The starting design is an 81-residue helical minibinder that lays its first helix along the helices of its target, the exodeoxyribonuclease 7 small subunit from Actinomycetes.

Target sequence: MTEASEAAPRVAPVSTQPPQTPAASADPSIAALSYEQAREELGTVVRALESGSKGLEESLALWERGEALADHCQRWLDGARQRLDAARARTEDTAG

Starting design: MSGASLTFEELQRQLNDVAYQIGAFFFFKYAMRDGLTAEEVIELFREEYRDAPEEFEAFKRGAREMGARYARRMRAARAAQ

Predicted complex (target, then binder):
């Protein structure tokens, strides 16, 4: 009786569990990807799933990879947004 | 004006592009696993994008467009059988 392996939303509660090993199932190559590379690979995962030619095991692997890529992109963009907001809030550059 | 390539306009464009792809990806996942419609998937992510309305509009477009393409592929797969 597992936790219904993917019942919980993957996007919203990323901090539901403490990070342990860096994506035990994820390739280290995902962690090393640039934002642009991860974005392009996410599109590739979507097209592979859309083709409908993958078996069950390959589709599950693509879903896991796609979620990791999506999370990577989201974290990068959230960080960029926070850095821009922090720079504006500091007003160290002064208002003029 | 800005020497940096990352302006607010460029950041917003990148946010929208990613949100579109994420919407398409999660539609595909939930449609294949749970049979959800694009509207049902959109509702699952509404609160996540509550502070990011432009990204949510792009998310919705990704889910809706993939929904239309998914229906076409399901029809083609049945015709091949």
């Amino acid at each position: 009786m597992t936790e219904a392996s993917e019942a919980a939303p993957r996007v919203a509660p990323v901090s539901t569990q403490p990070p342990q090993t860096p994506a035990a199932s994820a390739d280290p190559s995902i962690a090393a990807l640039s934002y642009e590379q991860a974005r392009e690979e996410l599109g590739t995962v979507v097209r592979a799933l859309e083709s409908g030619s993958k078996g069950l095991e390959e589709s599950l692997a693509l879903w896991e990879r796609g979620e990791a890529l999506a999370d990577h992109c989201q974290r990068w963009l959230d960080g960029a947004r926070q850095r821009l907001d922090a720079a504006r809030a500091r007003t160290e550059d002064t208002a003029g | 004006m800005s020497g940096a390539s990352l302006t607010f306009e460029e950041l917003q464009r990148q946010l929208n592009d990613v949100a579109y792809q994420i919407g398409a990806f999660f539609f595909f996942k939930y449609a294949m696993r749970d049979g959800l419609t694009a509207e049902e998937v959109i509702e699952l992510f509404r609160e996540e994008y509550r502070d990011a309305p432009e990204e949510f509009e792009a998310f919705k477009r990704g889910a809706r467009e993939m929904g239309a393409r998914y229906a076409r592929r399901m029809r083609a797969a049945r015709a091949a059988q």

The binder's Phe8, Leu11, Leu15 and Val18 cover the target from Arg88 back to Cys73, while its Phe25 sits among target Val45, Leu49, Trp63, Gly66 and Glu67. From the binder's third helix, Arg69 and Arg73 form salt bridges with target Glu50. All structures and effects on binding described here are computed, not measured.

## Variant 1: position 8

For binding to the target, glutamate in place of Phe8 is predicted to be beneficial. The phenylalanine rests against target Leu84 and Arg88, and the glutamate keeps only Leu84. An acid may suit this arginine-rich stretch of the target, although no new salt bridge appears to explain the gain. This variant becomes the running best.

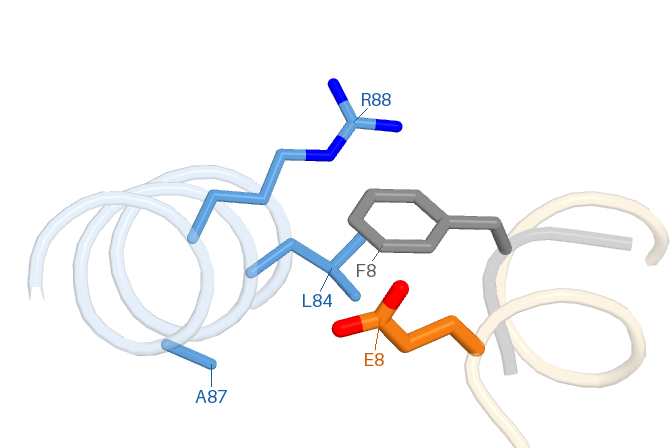
Glutamate (orange) in place of Phe8 (gray), with target Leu84, Ala87 and Arg88 in blue. Dashes in these pictures mark polar contacts in a single prediction; a bond that most other predictions lack is treated as absent in the text.

## Variant 2: position 21

The computed verdict on glutamate in place of Gln21 is unchanged binding. Contact with target Leu42 survives, but the hydrogen bond to the backbone of target Gly43 goes. Elsewhere, binder Glu8 pairs with target Arg88, perhaps offsetting the loss. The swap is not kept.

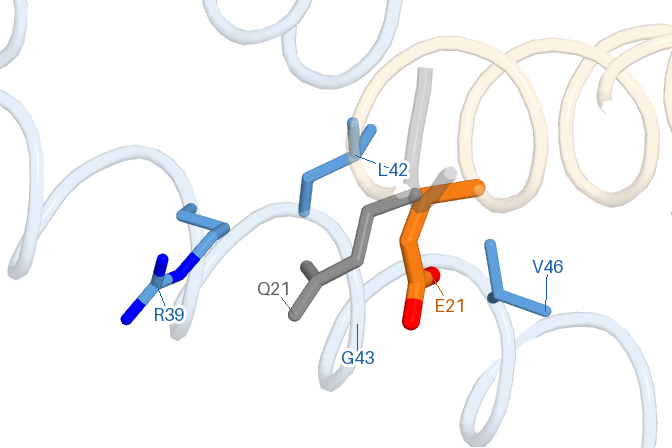
Glutamate in place of Gln21, with target Arg39, Leu42, Gly43 and Val46.

## Variant 3: position 33

With valine in place of Arg33, recognition of the target is expected to deteriorate. Both side chains touch target Trp63, but the binder shifts, and new contacts with target Arg81 and Arg88 do not compensate. A short, branched valine may cover the indole less well, and it is also a poorer helix former. Arg33 stays.

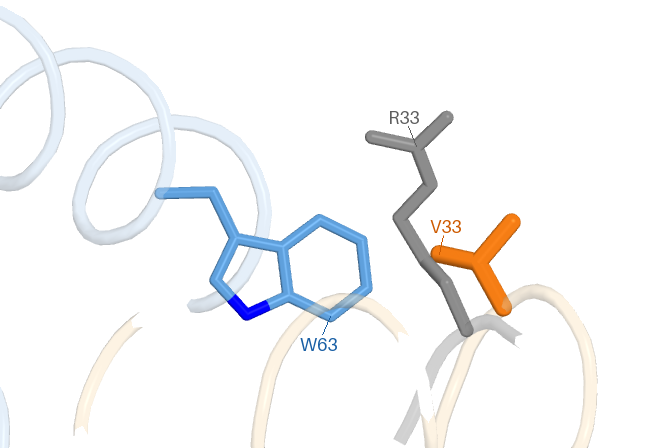
Valine in place of Arg33, with target Trp63.

## Variant 4: position 18

Modelled with the target, the variant with leucine in place of Val18 is seemingly a stronger binder. Leucine keeps target Arg39, Cys73 and Leu77, and trades Tyr35 for Gln74. As the binder resettles, its Gln14 reaches target Leu77, and its Gln21 hydrogen-bonds to target Arg39 instead of Gly43. The longer, helix-friendly side chain plausibly fills this space better. Leu18 joins Glu8 in the running best.

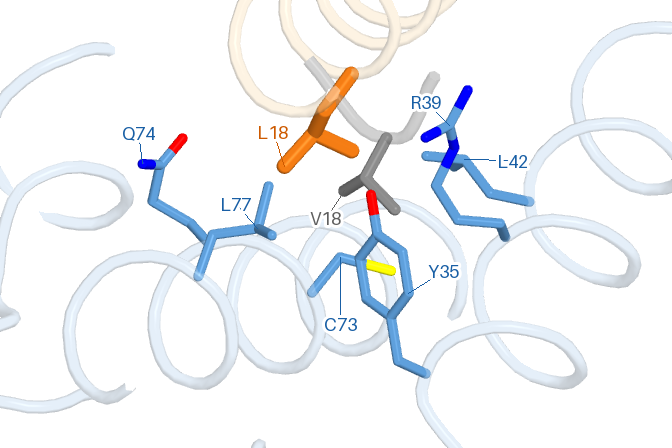
Leucine in place of Val18, with target Tyr35, Arg39, Cys73, Gln74 and Leu77.

## Variant 5: position 28

For binding, tyrosine in place of Phe28 is predicted to be neutral. The ring still lies against target Leu49 and Glu50 but leaves Val46, and the added hydroxyl finds no hydrogen-bond partner on the target. The running best is unchanged.

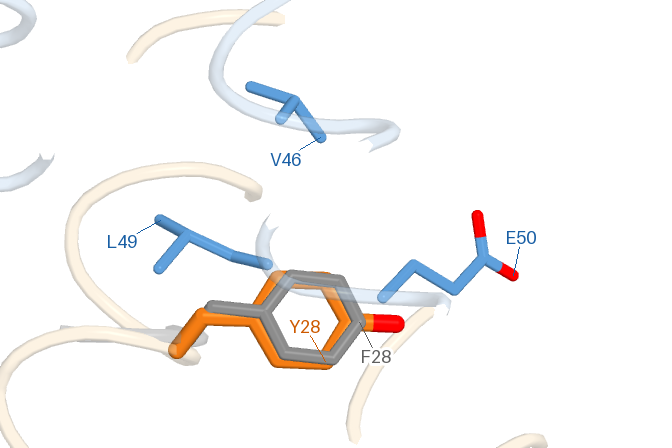
Tyrosine in place of Phe28, with target Val46, Leu49 and Glu50.

## Variant 6: position 24

The verdict on valine in place of Ala24 is no change in predicted binding. Alanine only grazes target Val46, whereas valine sits against it, and binder Met66 also meets target Glu50. The extra contact brings no evident benefit, so Ala24 stays.

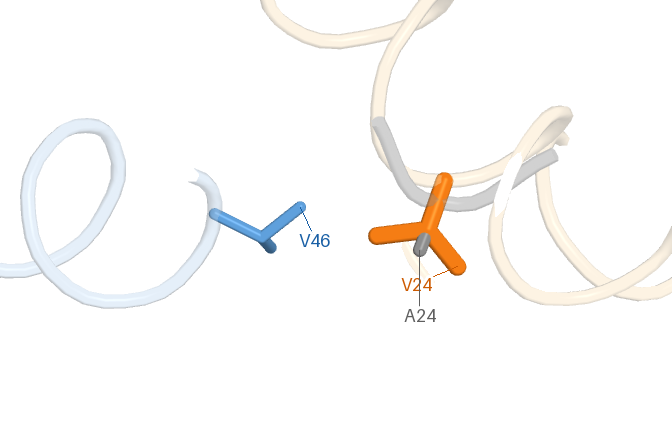
Valine in place of Ala24, with target Val46.

## Variant 7: position 25

Should tryptophan be put in place of Phe25, recognition is expected to deteriorate sharply. In the running best, the phenyl ring nestles among target Leu42, Val45, Val46, Leu49, Trp63, Gly66 and Glu67. Tryptophan gains target Ala70 but loses Val45 and Leu49. The binder moves, parting its Gln21 from target Arg39 and its Ile22 from target Ala70. The indole is probably too bulky for this pocket, and the swap is dropped.

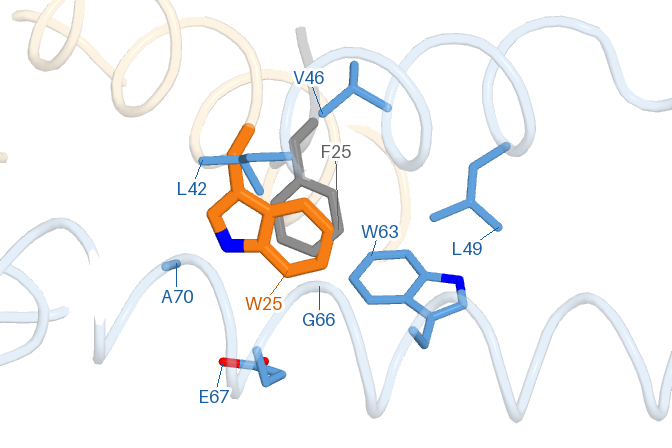
Tryptophan in place of Phe25, with target Leu42, Val46, Leu49, Trp63 and Ala70.

## Variant 8: position 29

The variant with leucine in place of Lys29, modelled in the complex, appears to be a weaker binder. Lysine lies along target Trp63 and forms a salt bridge with target Glu67; leucine retains only Trp63. The lost charge pair is the likely cost, even though the binder shifts and its Glu8 and Gln12 engage target Arg81. Lys29 stays.

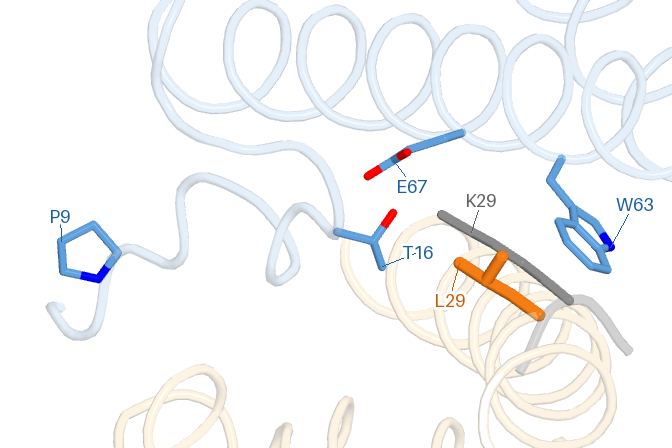
Leucine in place of Lys29, with target Trp63 and Glu67.

## Variant 9: position 30

For binding, arginine in place of Tyr30 is computed to be neutral. Neither side chain makes lasting contact with the target, which probably explains why such different chemistry matters so little. The swap is not carried forward.

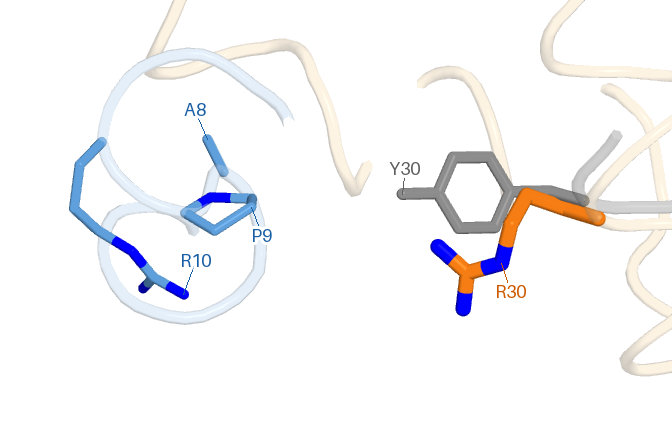
Arginine in place of Tyr30, with target Ala8, Pro9 and Arg10.

## Variant 10: position 25

The predicted verdict on glutamine in place of Phe25 is greatly reduced binding. Glutamine touches target Trp63 and Gly66 and hydrogen-bonds to the Trp63 backbone, but gives up target Leu42, Val45, Val46, Leu49 and Glu67. A hydrogen bond seems a poor exchange for a filled hydrophobic pocket. Phe25 stays.

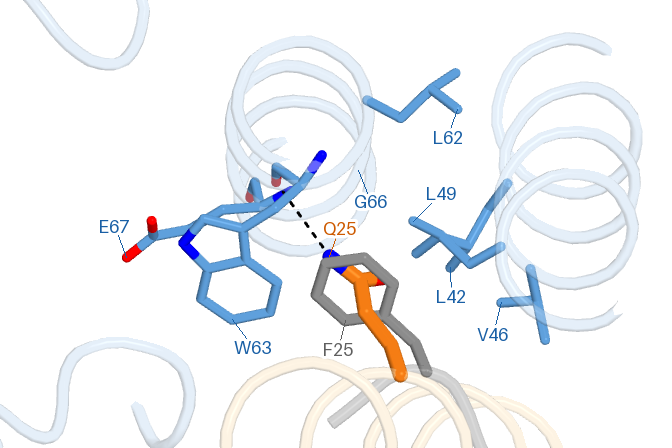
Glutamine in place of Phe25, with target Leu42, Val46, Leu49, Trp63 and Gly66.

## Variant 11: position 33

With tyrosine in place of Arg33, recognition is expected to continue unaltered. Tyrosine holds the contact with target Trp63 and adds target Leu56. Set beside the valine result, this suggests that reach or a flat surface matters more here than charge. The running best keeps arginine.

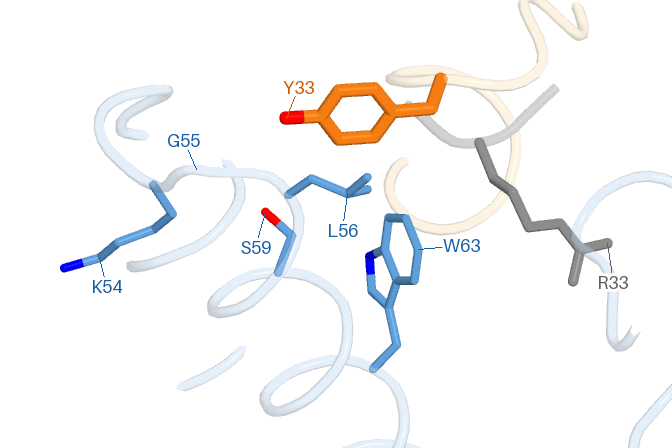
Tyrosine in place of Arg33, with target Leu56, Ser59 and Trp63.

## Variant 12: positions 25 and 32

The variant with lysine in place of Phe25 and isoleucine in place of Met32 is, as modelled, a far weaker binder. Lysine keeps target Trp63, Gly66 and Glu67 but leaves the pocket's leucines and valines, while isoleucine loses methionine's contact with target Leu49. The binder shifts, and its Phe26 comes off target Glu67. A charge in the hydrophobic pocket is a likely cause, though neither swap is tested alone. Both are dropped.

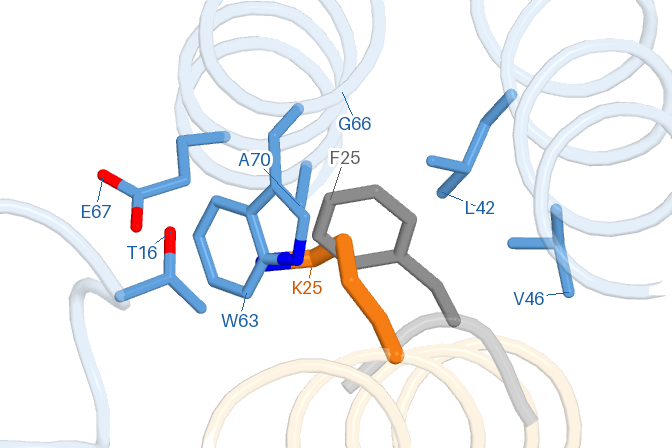
Lysine in place of Phe25, with target Leu42, Val46, Trp63, Gly66 and Glu67.

## Variant 13: position 17

For binding, glutamate in place of Asp17 is predicted to be neutral. A backbone hydrogen bond to target Arg39 gives way to a salt bridge, and binder Gln21 also leans on that arginine. One polar link seems about as useful as the other, and Asp17 stays.

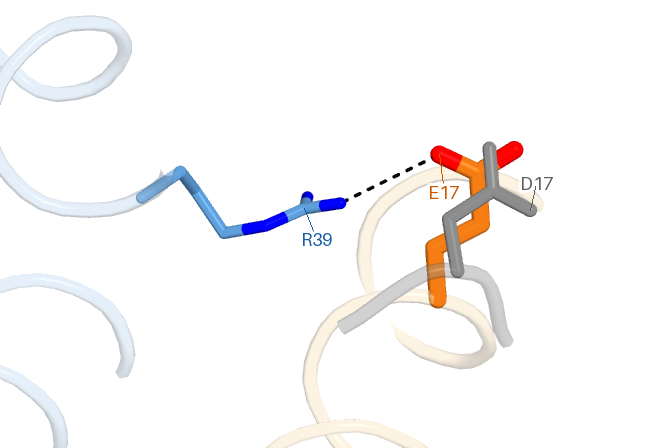
Glutamate in place of Asp17, with target Arg39.

## Variant 14: position 55

The computed verdict on valine in place of Glu55 is unchanged binding. In the running best, this third-helix glutamate only brushes target Gln74 and Arg81, so little seems lost when valine makes no lasting contact. Binder Arg73 gains a salt bridge with target Glu50, but the swap is not kept.

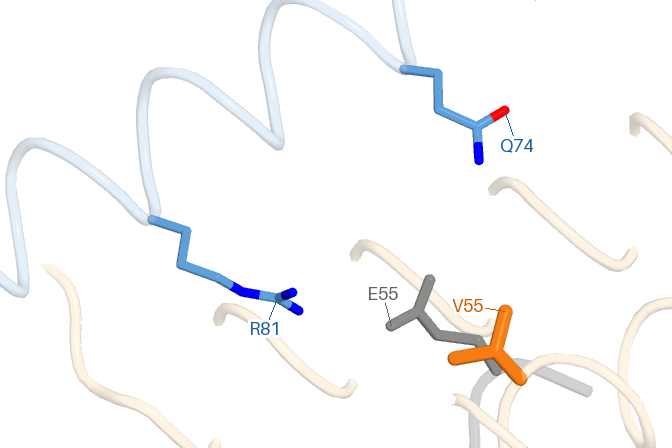
Valine in place of Glu55, with target Gln74 and Arg81.

## Variant 15: positions 11 and 14

With valine in place of Leu11 and serine in place of Gln14, recognition is expected to stay much the same. Valine keeps target Arg81 and Leu84 but loses Ala80. Serine stays against target Leu77 without glutamine's hydrogen bond to target Tyr35. The lost contacts appear dispensable, at least in this pairing. Neither swap is carried forward.

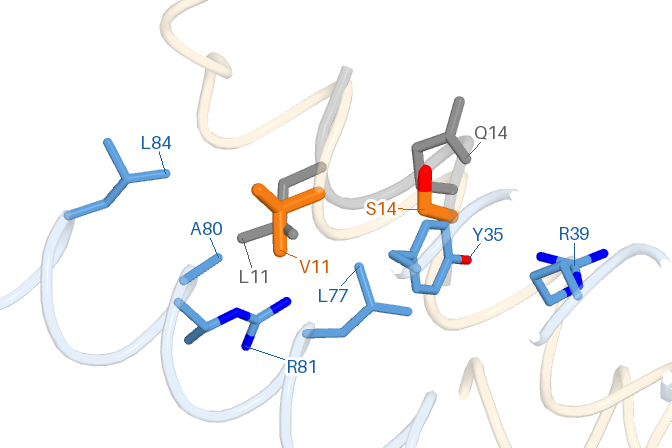
Valine in place of Leu11 and serine in place of Gln14, with target Tyr35, Leu77, Ala80, Arg81 and Leu84.

## Variant 16: positions 26 and 28

Modelled with the target, the variant with tyrosine in place of Phe26 and leucine in place of Phe28 is seemingly a stronger binder. Each keeps its predecessor's partners: target Glu67 for the tyrosine, and target Val46, Leu49 and Glu50 for the leucine. The binder shifts, and its Met66 meets target Glu50. A better overall fit is possible, but the contacts do not clearly explain the gain, and neither swap can be credited alone. Both are kept.

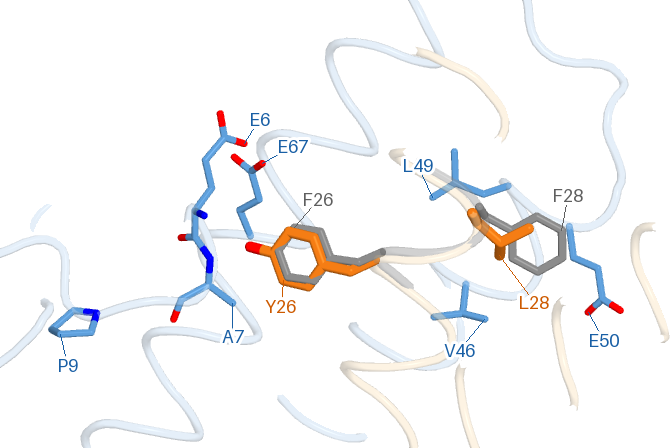
Tyrosine in place of Phe26 and leucine in place of Phe28, with target Val46, Leu49, Glu50 and Glu67.

## The best design

Variant 16 is the best overall, carrying Glu8, Leu18, Tyr26 and Leu28. It is predicted to bind far better than the start, with a confidently modelled interface in which binder Glu8 forms a salt bridge with target Arg88.

Final design: MSGASLTEEELQRQLNDLAYQIGAFYFLKYAMRDGLTAEEVIELFREEYRDAPEEFEAFKRGAREMGARYARRMRAARAAQ

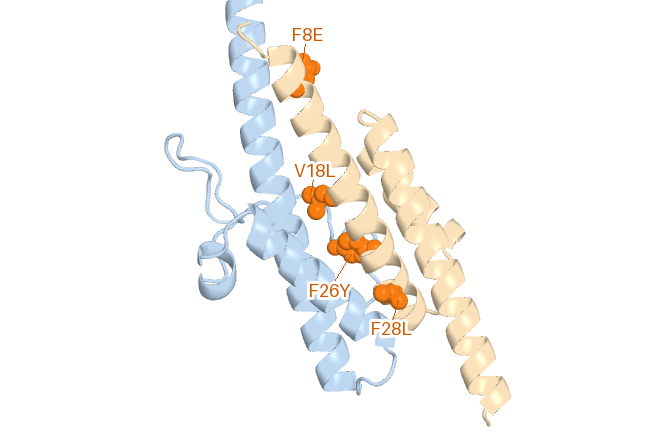
The final complex, with the target pale blue, the binder pale orange and the side chains that differ from the start as orange spheres.

## What this target wants

The predictions favor a helix with a hydrophobic center and charged residues toward its ends. Binder position 25 is the most sensitive of those tried, and wants phenylalanine in the pocket between target Val46, Leu49 and Trp63. Position 18 does better with leucine than valine against target Cys73 and Leu77. Toward the ends, the favored choices are glutamate at 8 near target Arg88, lysine at 29 opposite target Glu67, and a long or aromatic side chain at 33 over target Trp63. Tyrosine at 26 and leucine at 28 are favored as a pair.

The swaps to avoid are bulkier or polar residues at 25, an uncharged leucine at 29 and a short valine at 33. Those tried at binder positions 11, 14, 17, 21, 24, 30 and 55 leave predicted binding about the same, even where they add contacts.